# Shaping a nanobody against Longitudinals lacking protein-like

A lone phenylalanine was the only aromatic residue in our site, a patch of helices and loops on Longitudinals lacking protein-like from Drosophila melanogaster. Every structure and binding change here was predicted by computation, not observed.

The target: MMSSDQQFFLKWNDFQTNMVTSFRHLRDEKSFTDVTLACEGQTCKAHKMVLSACSPYFKALLEENPSKHPIIILKDVSYIHLQAILEFMYAGEVNVSQEQLPAFLKTADRLKVKGLAETPSSIKREG

The starting nanobody: QVQLQESGGGLVQPGGSLRLSCAASGFTFSDYGMSWVRQAPGEGREWVSYISSSGSLAYYARSVKGRFTIARDNVKNTLYLLMDSLKSDDTAVYYCARMIGPALRLEDVDHWGQGTQVTVSS

Numbering ran sequentially along each chain, and all mutations were in the nanobody. Each candidate was built on, and compared with, the best design so far.

## p.Tyr50Trp + p.Pro102Asn

Tyr50 in CDR2 grazed target Pro120, while Pro102 in CDR3 rested against target Leu105. The pair was predicted to be very harmful and was dropped. No reliable bound arrangement emerged. Perhaps the larger ring crowded the interface, or polar asparagine suited leucine poorly.

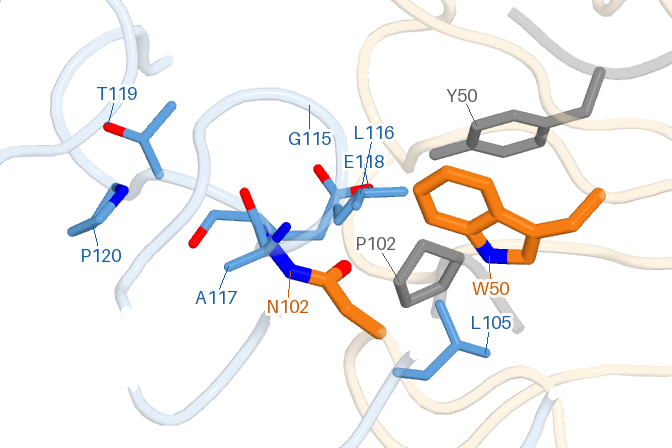
Mutations p.Tyr50Trp + p.Pro102Asn near target Leu105 and Pro120, with old side chains gray, new ones orange and target residues blue. In every panel, a dashed line is a polar contact in that particular model; the description keeps to bonds found in a majority of the models.

## p.Ala103Val

Ala103 in CDR3 lay against the target's Pro102. Valine was predicted to be harmless but no better, and was not kept. It held the same contact in a shifted pose, suggesting that extra bulk added little.

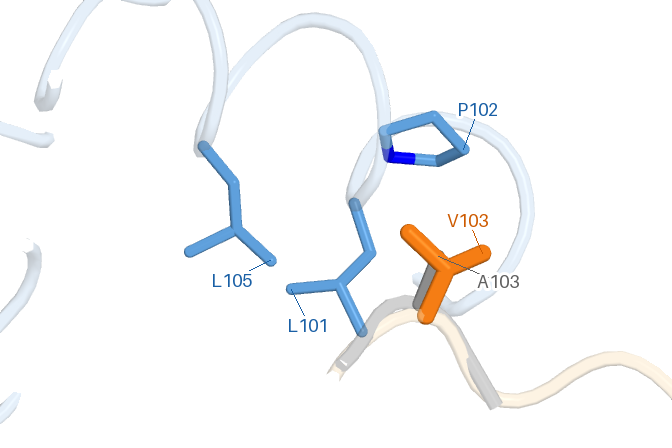
Mutation p.Ala103Val beside target Leu101, Pro102 and Leu105.

## p.Thr28Ser + p.Ser54Asp

Thr28 in CDR1 had no stable partner, and Ser54 in CDR2 brushed target Glu118. Predicted binding hardly moved, so neither mutation stayed. Aspartate put a negative charge near that glutamate, a cost that new backbone hydrogen bonds elsewhere may have offset.

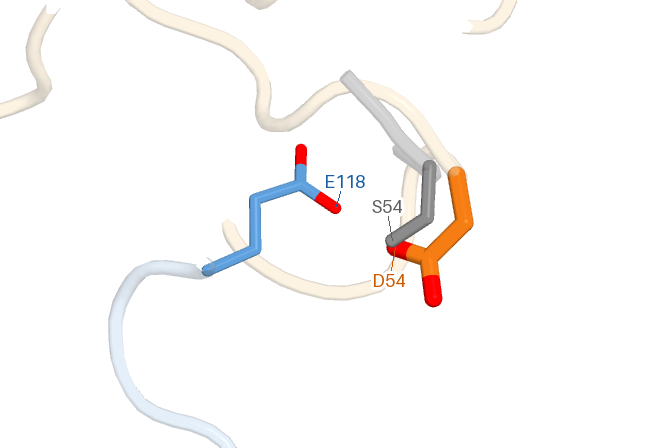
Mutation p.Ser54Asp beside target Glu118.

## p.Phe27Lys + p.Ile100Thr

Phe27 in CDR1 made no lasting contact; Ile100 in CDR3 skimmed target Ser121 through Ile123. With no predicted gain or loss, the starting design stood. Lysine just reached target Glu126 and threonine leaned on Ile123, apparently to little effect.

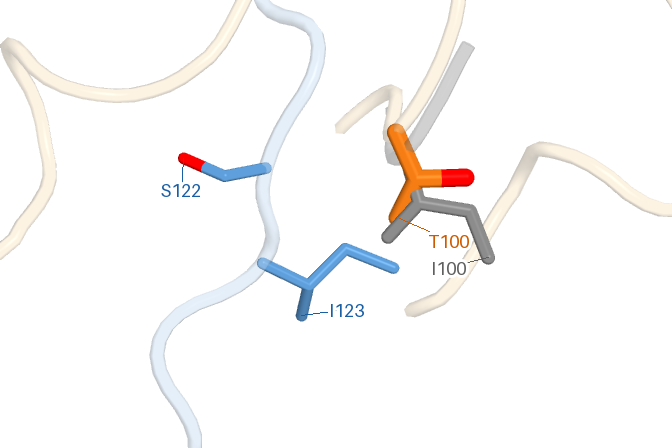
Mutation p.Ile100Thr near target Ser122 and Ile123.

## p.Ser53Asp

Ser53 in CDR2 sat against target Pro120. The mutation was predicted to leave binding much the same and was set aside. In a shifted pose, aspartate formed a salt bridge with target Lys124 but approached Glu118, so attraction and repulsion may have cancelled.

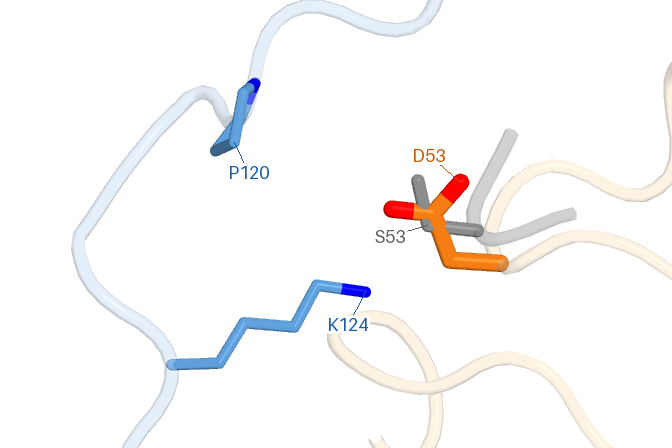
Mutation p.Ser53Asp near target Pro120 and Lys124.

## p.Ser53Arg + p.Pro102Arg

Ser53 touched target Pro120, and the nanobody's Pro102 touched target Leu105. A slight predicted gain made this the best design so far. The pose moved, and Arg53 hydrogen-bonded to the target backbone at Thr119 and Pro120 while resting on Ser121. Arg102 kept the Leu105 contact, adding a salt bridge to target Asp109 and a hydrogen bond to the Leu116 backbone. Arginine's long stem and charged tip plausibly suited this mixed surface, though neither mutation was tested alone.

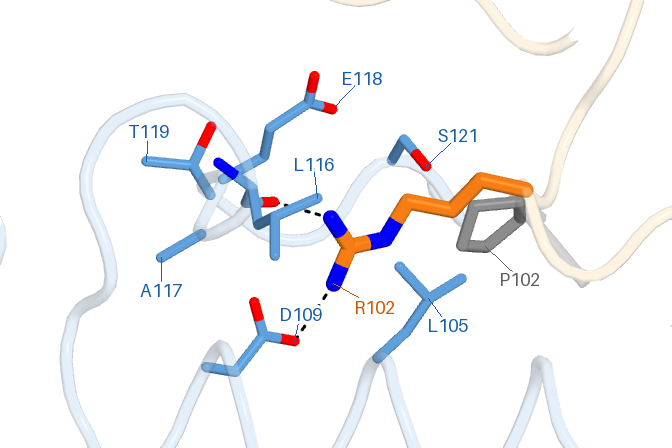
Mutation p.Pro102Arg near target Leu105, Asp109 and Leu116.

## p.Asp31Tyr + p.Tyr59Ile

By now Asp31 in CDR1 lacked a regular partner, while Tyr59 in CDR2 pressed on target Leu101. Predicted to be neutral, the pair was left behind. Tyr31 met target Ile123 in a shifted pose, but Ile59 scarcely reached Leu101, possibly an even trade.

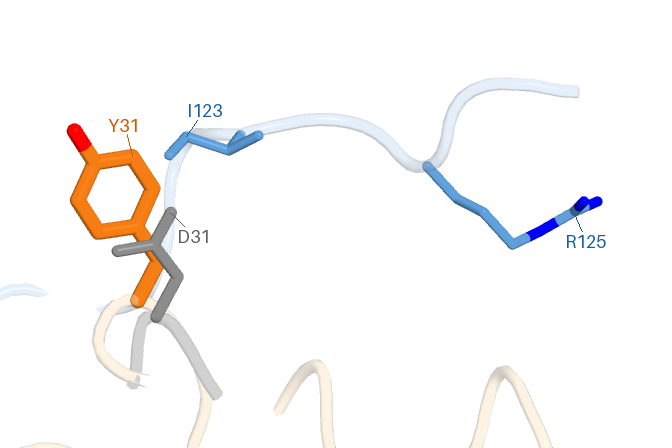
Mutation p.Asp31Tyr near target Ile123 and Arg125.

## p.Leu106Glu

Leu106 in CDR3 had no persistent contact with the target. Glutamate was predicted to be harmless, without benefit, and was not adopted. It found no partner either, which probably explained the indifference.

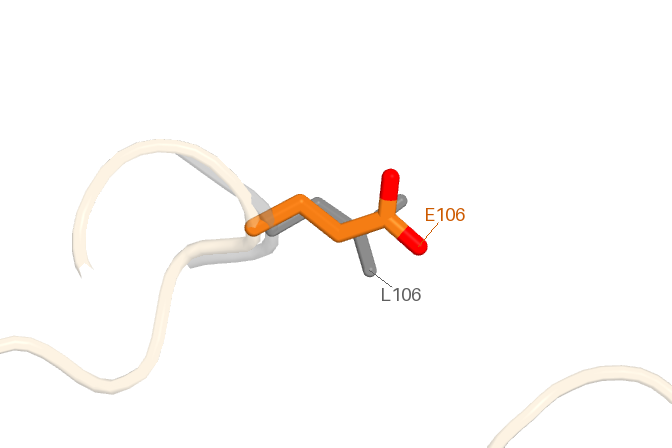
Mutation p.Leu106Glu, with no target residue close enough to draw.

## p.Tyr32Val + p.Arg102Tyr

Tyr32 in CDR1 grazed target Ile123, and Arg102 engaged target Leu105, Asp109 and Leu116. This candidate was predicted to impair binding severely and was discarded. It yielded no trustworthy pose. Losing the salt bridge was one possible cause, but removing the ring at position 32 could also have mattered.

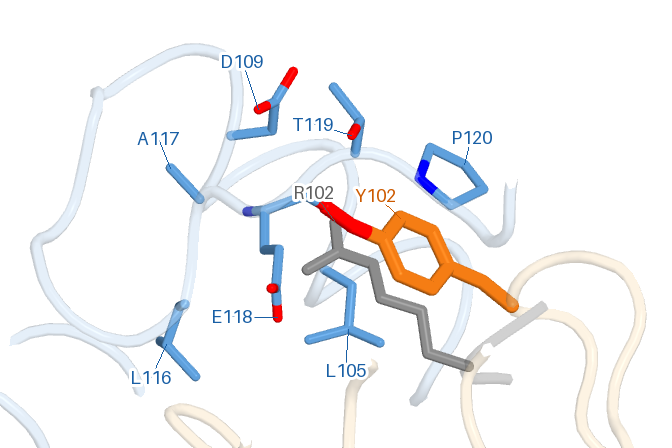
Mutation p.Arg102Tyr near target Leu105, Asp109 and Leu116.

## p.Arg105Tyr

Arg105 in CDR3 had no settled target contact. Tyrosine was predicted to strengthen binding, and it joined the best design so far. It packed against the target's Pro102, while the nanobody's Arg102 picked up target Glu118. Aromatic rings pair well with proline rings, a likely reason for this single mutation's benefit.

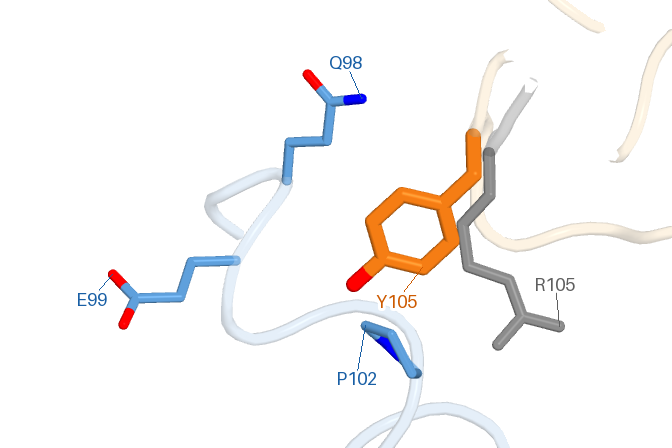
Mutation p.Arg105Tyr near target Gln98, Glu99 and Pro102.

## p.Thr28Ser + p.Asp31Asn

Thr28 remained unengaged, and Asp31 lightly touched target Ser121 and Ile123. The prediction was essentially unchanged, and neither mutation was retained. Ser28 and its CDR1 neighbours gathered around target Glu126, but contacts so near a possibly mobile chain end may have been worth little.

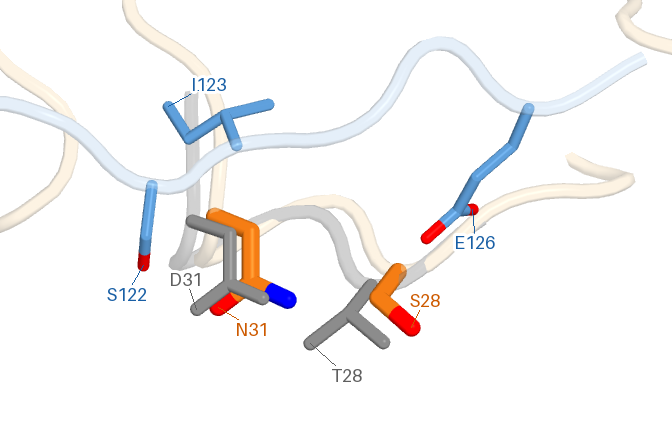
Mutations p.Thr28Ser + p.Asp31Asn near target Ser122, Ile123 and Glu126.

## p.Arg53Ser + p.Leu104Ser

Arg53 hydrogen-bonded to target Thr119 and Ser121. Leu104 in CDR3 lay against target Leu101, its backbone bonded to Gln98. A large predicted loss ruled the pair out, and no dependable pose remained. Because the starting design had managed with Ser53, suspicion fell on losing the hydrophobic leucine, although that change was never isolated.

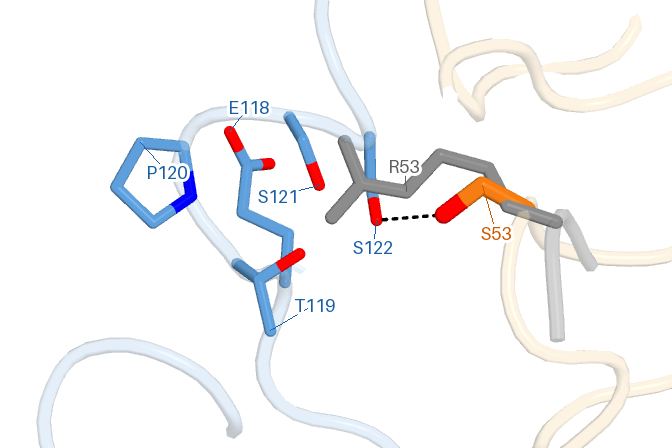
Mutation p.Arg53Ser beside target Glu118 through Ser122.

## p.Arg102Pro + p.Tyr105Arg

Here two starting residues returned. Arg102 had contacted target Leu105, Asp109, Leu116 and Glu118, and Tyr105 had covered the target's Pro102. The reversal was predicted to weaken binding slightly and was not kept. In a shifted pose, proline retained only Leu105, and Arg105 barely reached the target's proline. Those lost contacts probably cost something, though new ones from Tyr32 and Ser52 of the nanobody may have cushioned the loss.

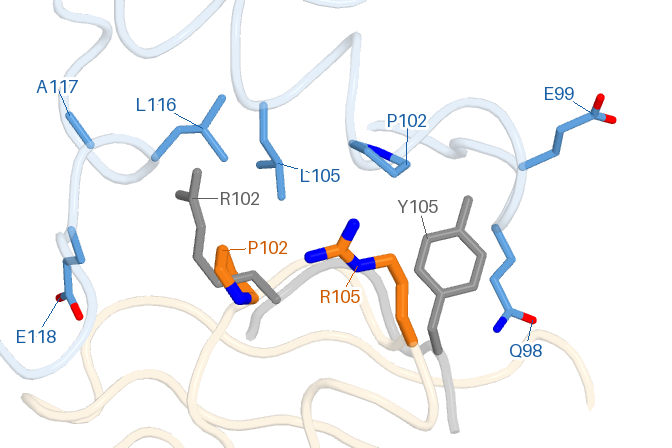
Mutations p.Arg102Pro + p.Tyr105Arg near target Pro102, Leu105 and Glu118.

## p.Gly33Ala + p.Ala103Asp

Gly33 in CDR1 had no consistent partner, and Ala103 still touched the target's Pro102. Together the mutations were predicted to improve binding, and both were carried forward. The pose shifted, with Ala33 nestled against target Pro120 and their backbones hydrogen-bonded. The nanobody's Asp31 likewise paired backbones with target Ser122, while Asp103 kept alanine's old contact. Closer pairing with the target loop offered a plausible explanation, but the credit could not be divided.

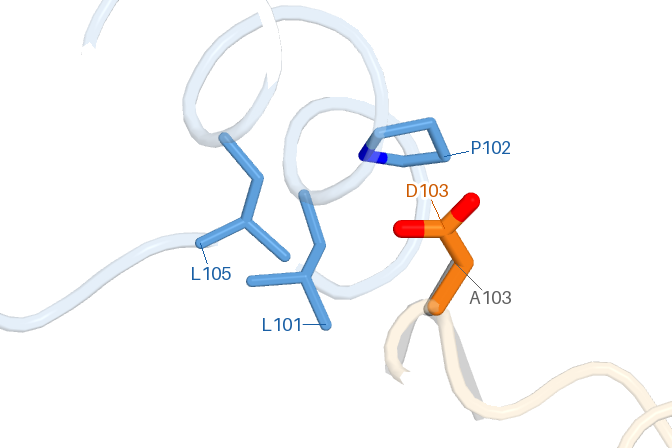
Mutation p.Ala103Asp beside target Leu101, Pro102 and Leu105.

## p.Ala33Arg

Ala33 held target Pro120 through packing and a backbone bond. Arginine was predicted to be neither helpful nor harmful, so alanine stayed. As the pose moved, salt bridges to target Glu118 and Glu126 replaced the backbone pairing with Pro120 and Ser122, seemingly a comparable grip.

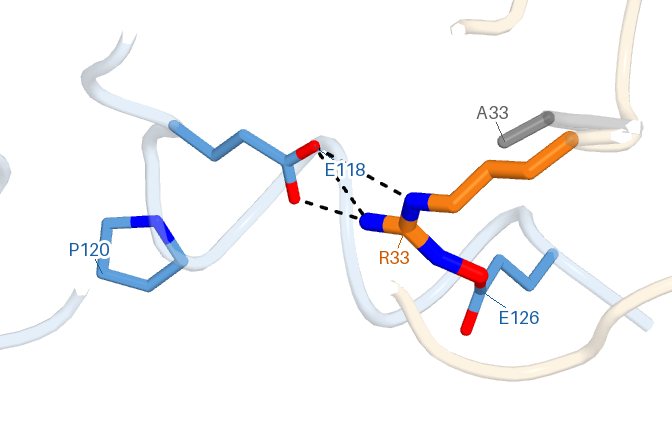
Mutation p.Ala33Arg near target Glu118, Pro120 and Glu126.

## p.Tyr105Ile

Tyr105 rested on the target's Pro102. Isoleucine was predicted to be harmful, and tyrosine remained. The shorter, branched side chain made no stable contact, suggesting that hydrophobicity was not enough without the ring's reach or flat face.

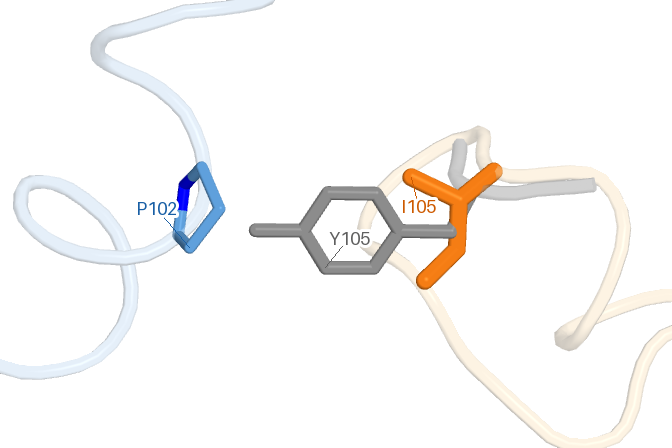
Mutation p.Tyr105Ile near target Pro102.

## p.Tyr59Phe + p.Ile100Asp

Tyr59 leaned on target Leu101, and Ile100 skimmed target Pro120. The predicted loss was large, and the candidate was rejected. The contacts did not readily explain it: Phe59 reached both target Leu101 and Leu105, while Asp100 brushed Pro120 and Arg125. A poorly compensated charge might have been responsible, but the missing hydroxyl could not be excluded.

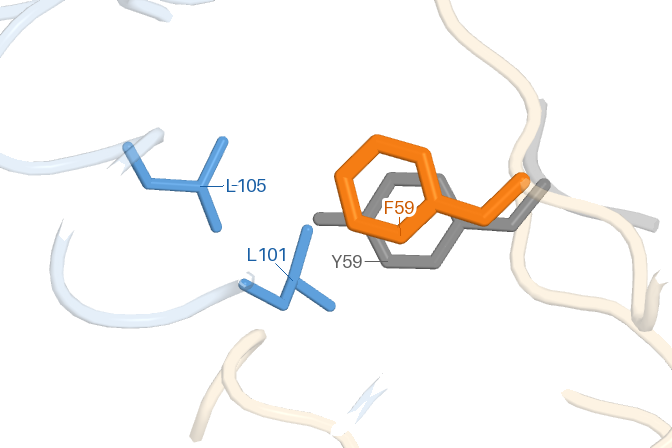
Mutation p.Tyr59Phe beside target Leu101 and Leu105.

## p.Gly33Ala + p.Ser53Arg + p.Pro102Arg + p.Ala103Asp + p.Arg105Tyr

These five mutations made up the best design overall. It was predicted to bind far better than the start, with moderate confidence in its modelled interface.

Its sequence: QVQLQESGGGLVQPGGSLRLSCAASGFTFSDYAMSWVRQAPGEGREWVSYISRSGSLAYYARSVKGRFTIARDNVKNTLYLLMDSLKSDDTAVYYCARMIGRDLYLEDVDHWGQGTQVTVSS

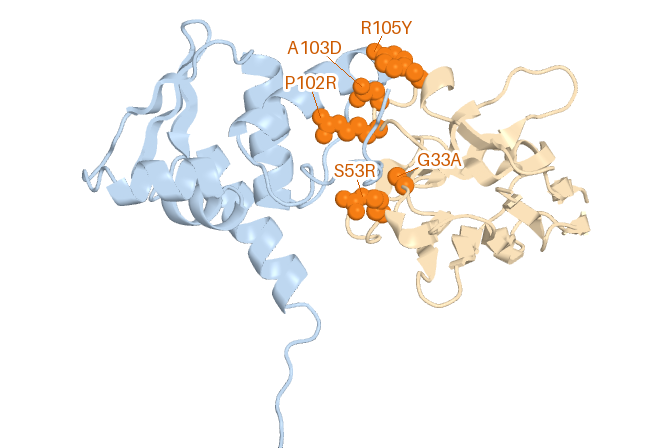
The final complex, with the target pale blue, the nanobody pale orange and the mutated side chains as orange spheres.

So what did this target want? On its helical surface, the predictions favored hydrophobic packing: Leu57 against target Phe88 and nearby Leu116, and Tyr59 and Leu104 against target Leu101. The clearest preference was for tyrosine at position 105, over arginine or isoleucine, against the target's Pro102. Arg102 spanned target Leu105 and Asp109, though its separate worth remained uncertain, and position 103 accepted alanine, valine or aspartate.

Along the target loop from Glu118 to Ser122, the favored design used hydrogen bonds from Ser52, Arg53, Ser54 and the backbones of Asp31 and Ala33. Framework Lys65 added a salt bridge to target Glu93.

The predictions gave little reward for extra contacts at the target's chain end. They also argued for caution with serine at 104, aspartate at 100, and asparagine or tyrosine at 102, although each of those large losses involved a second mutation.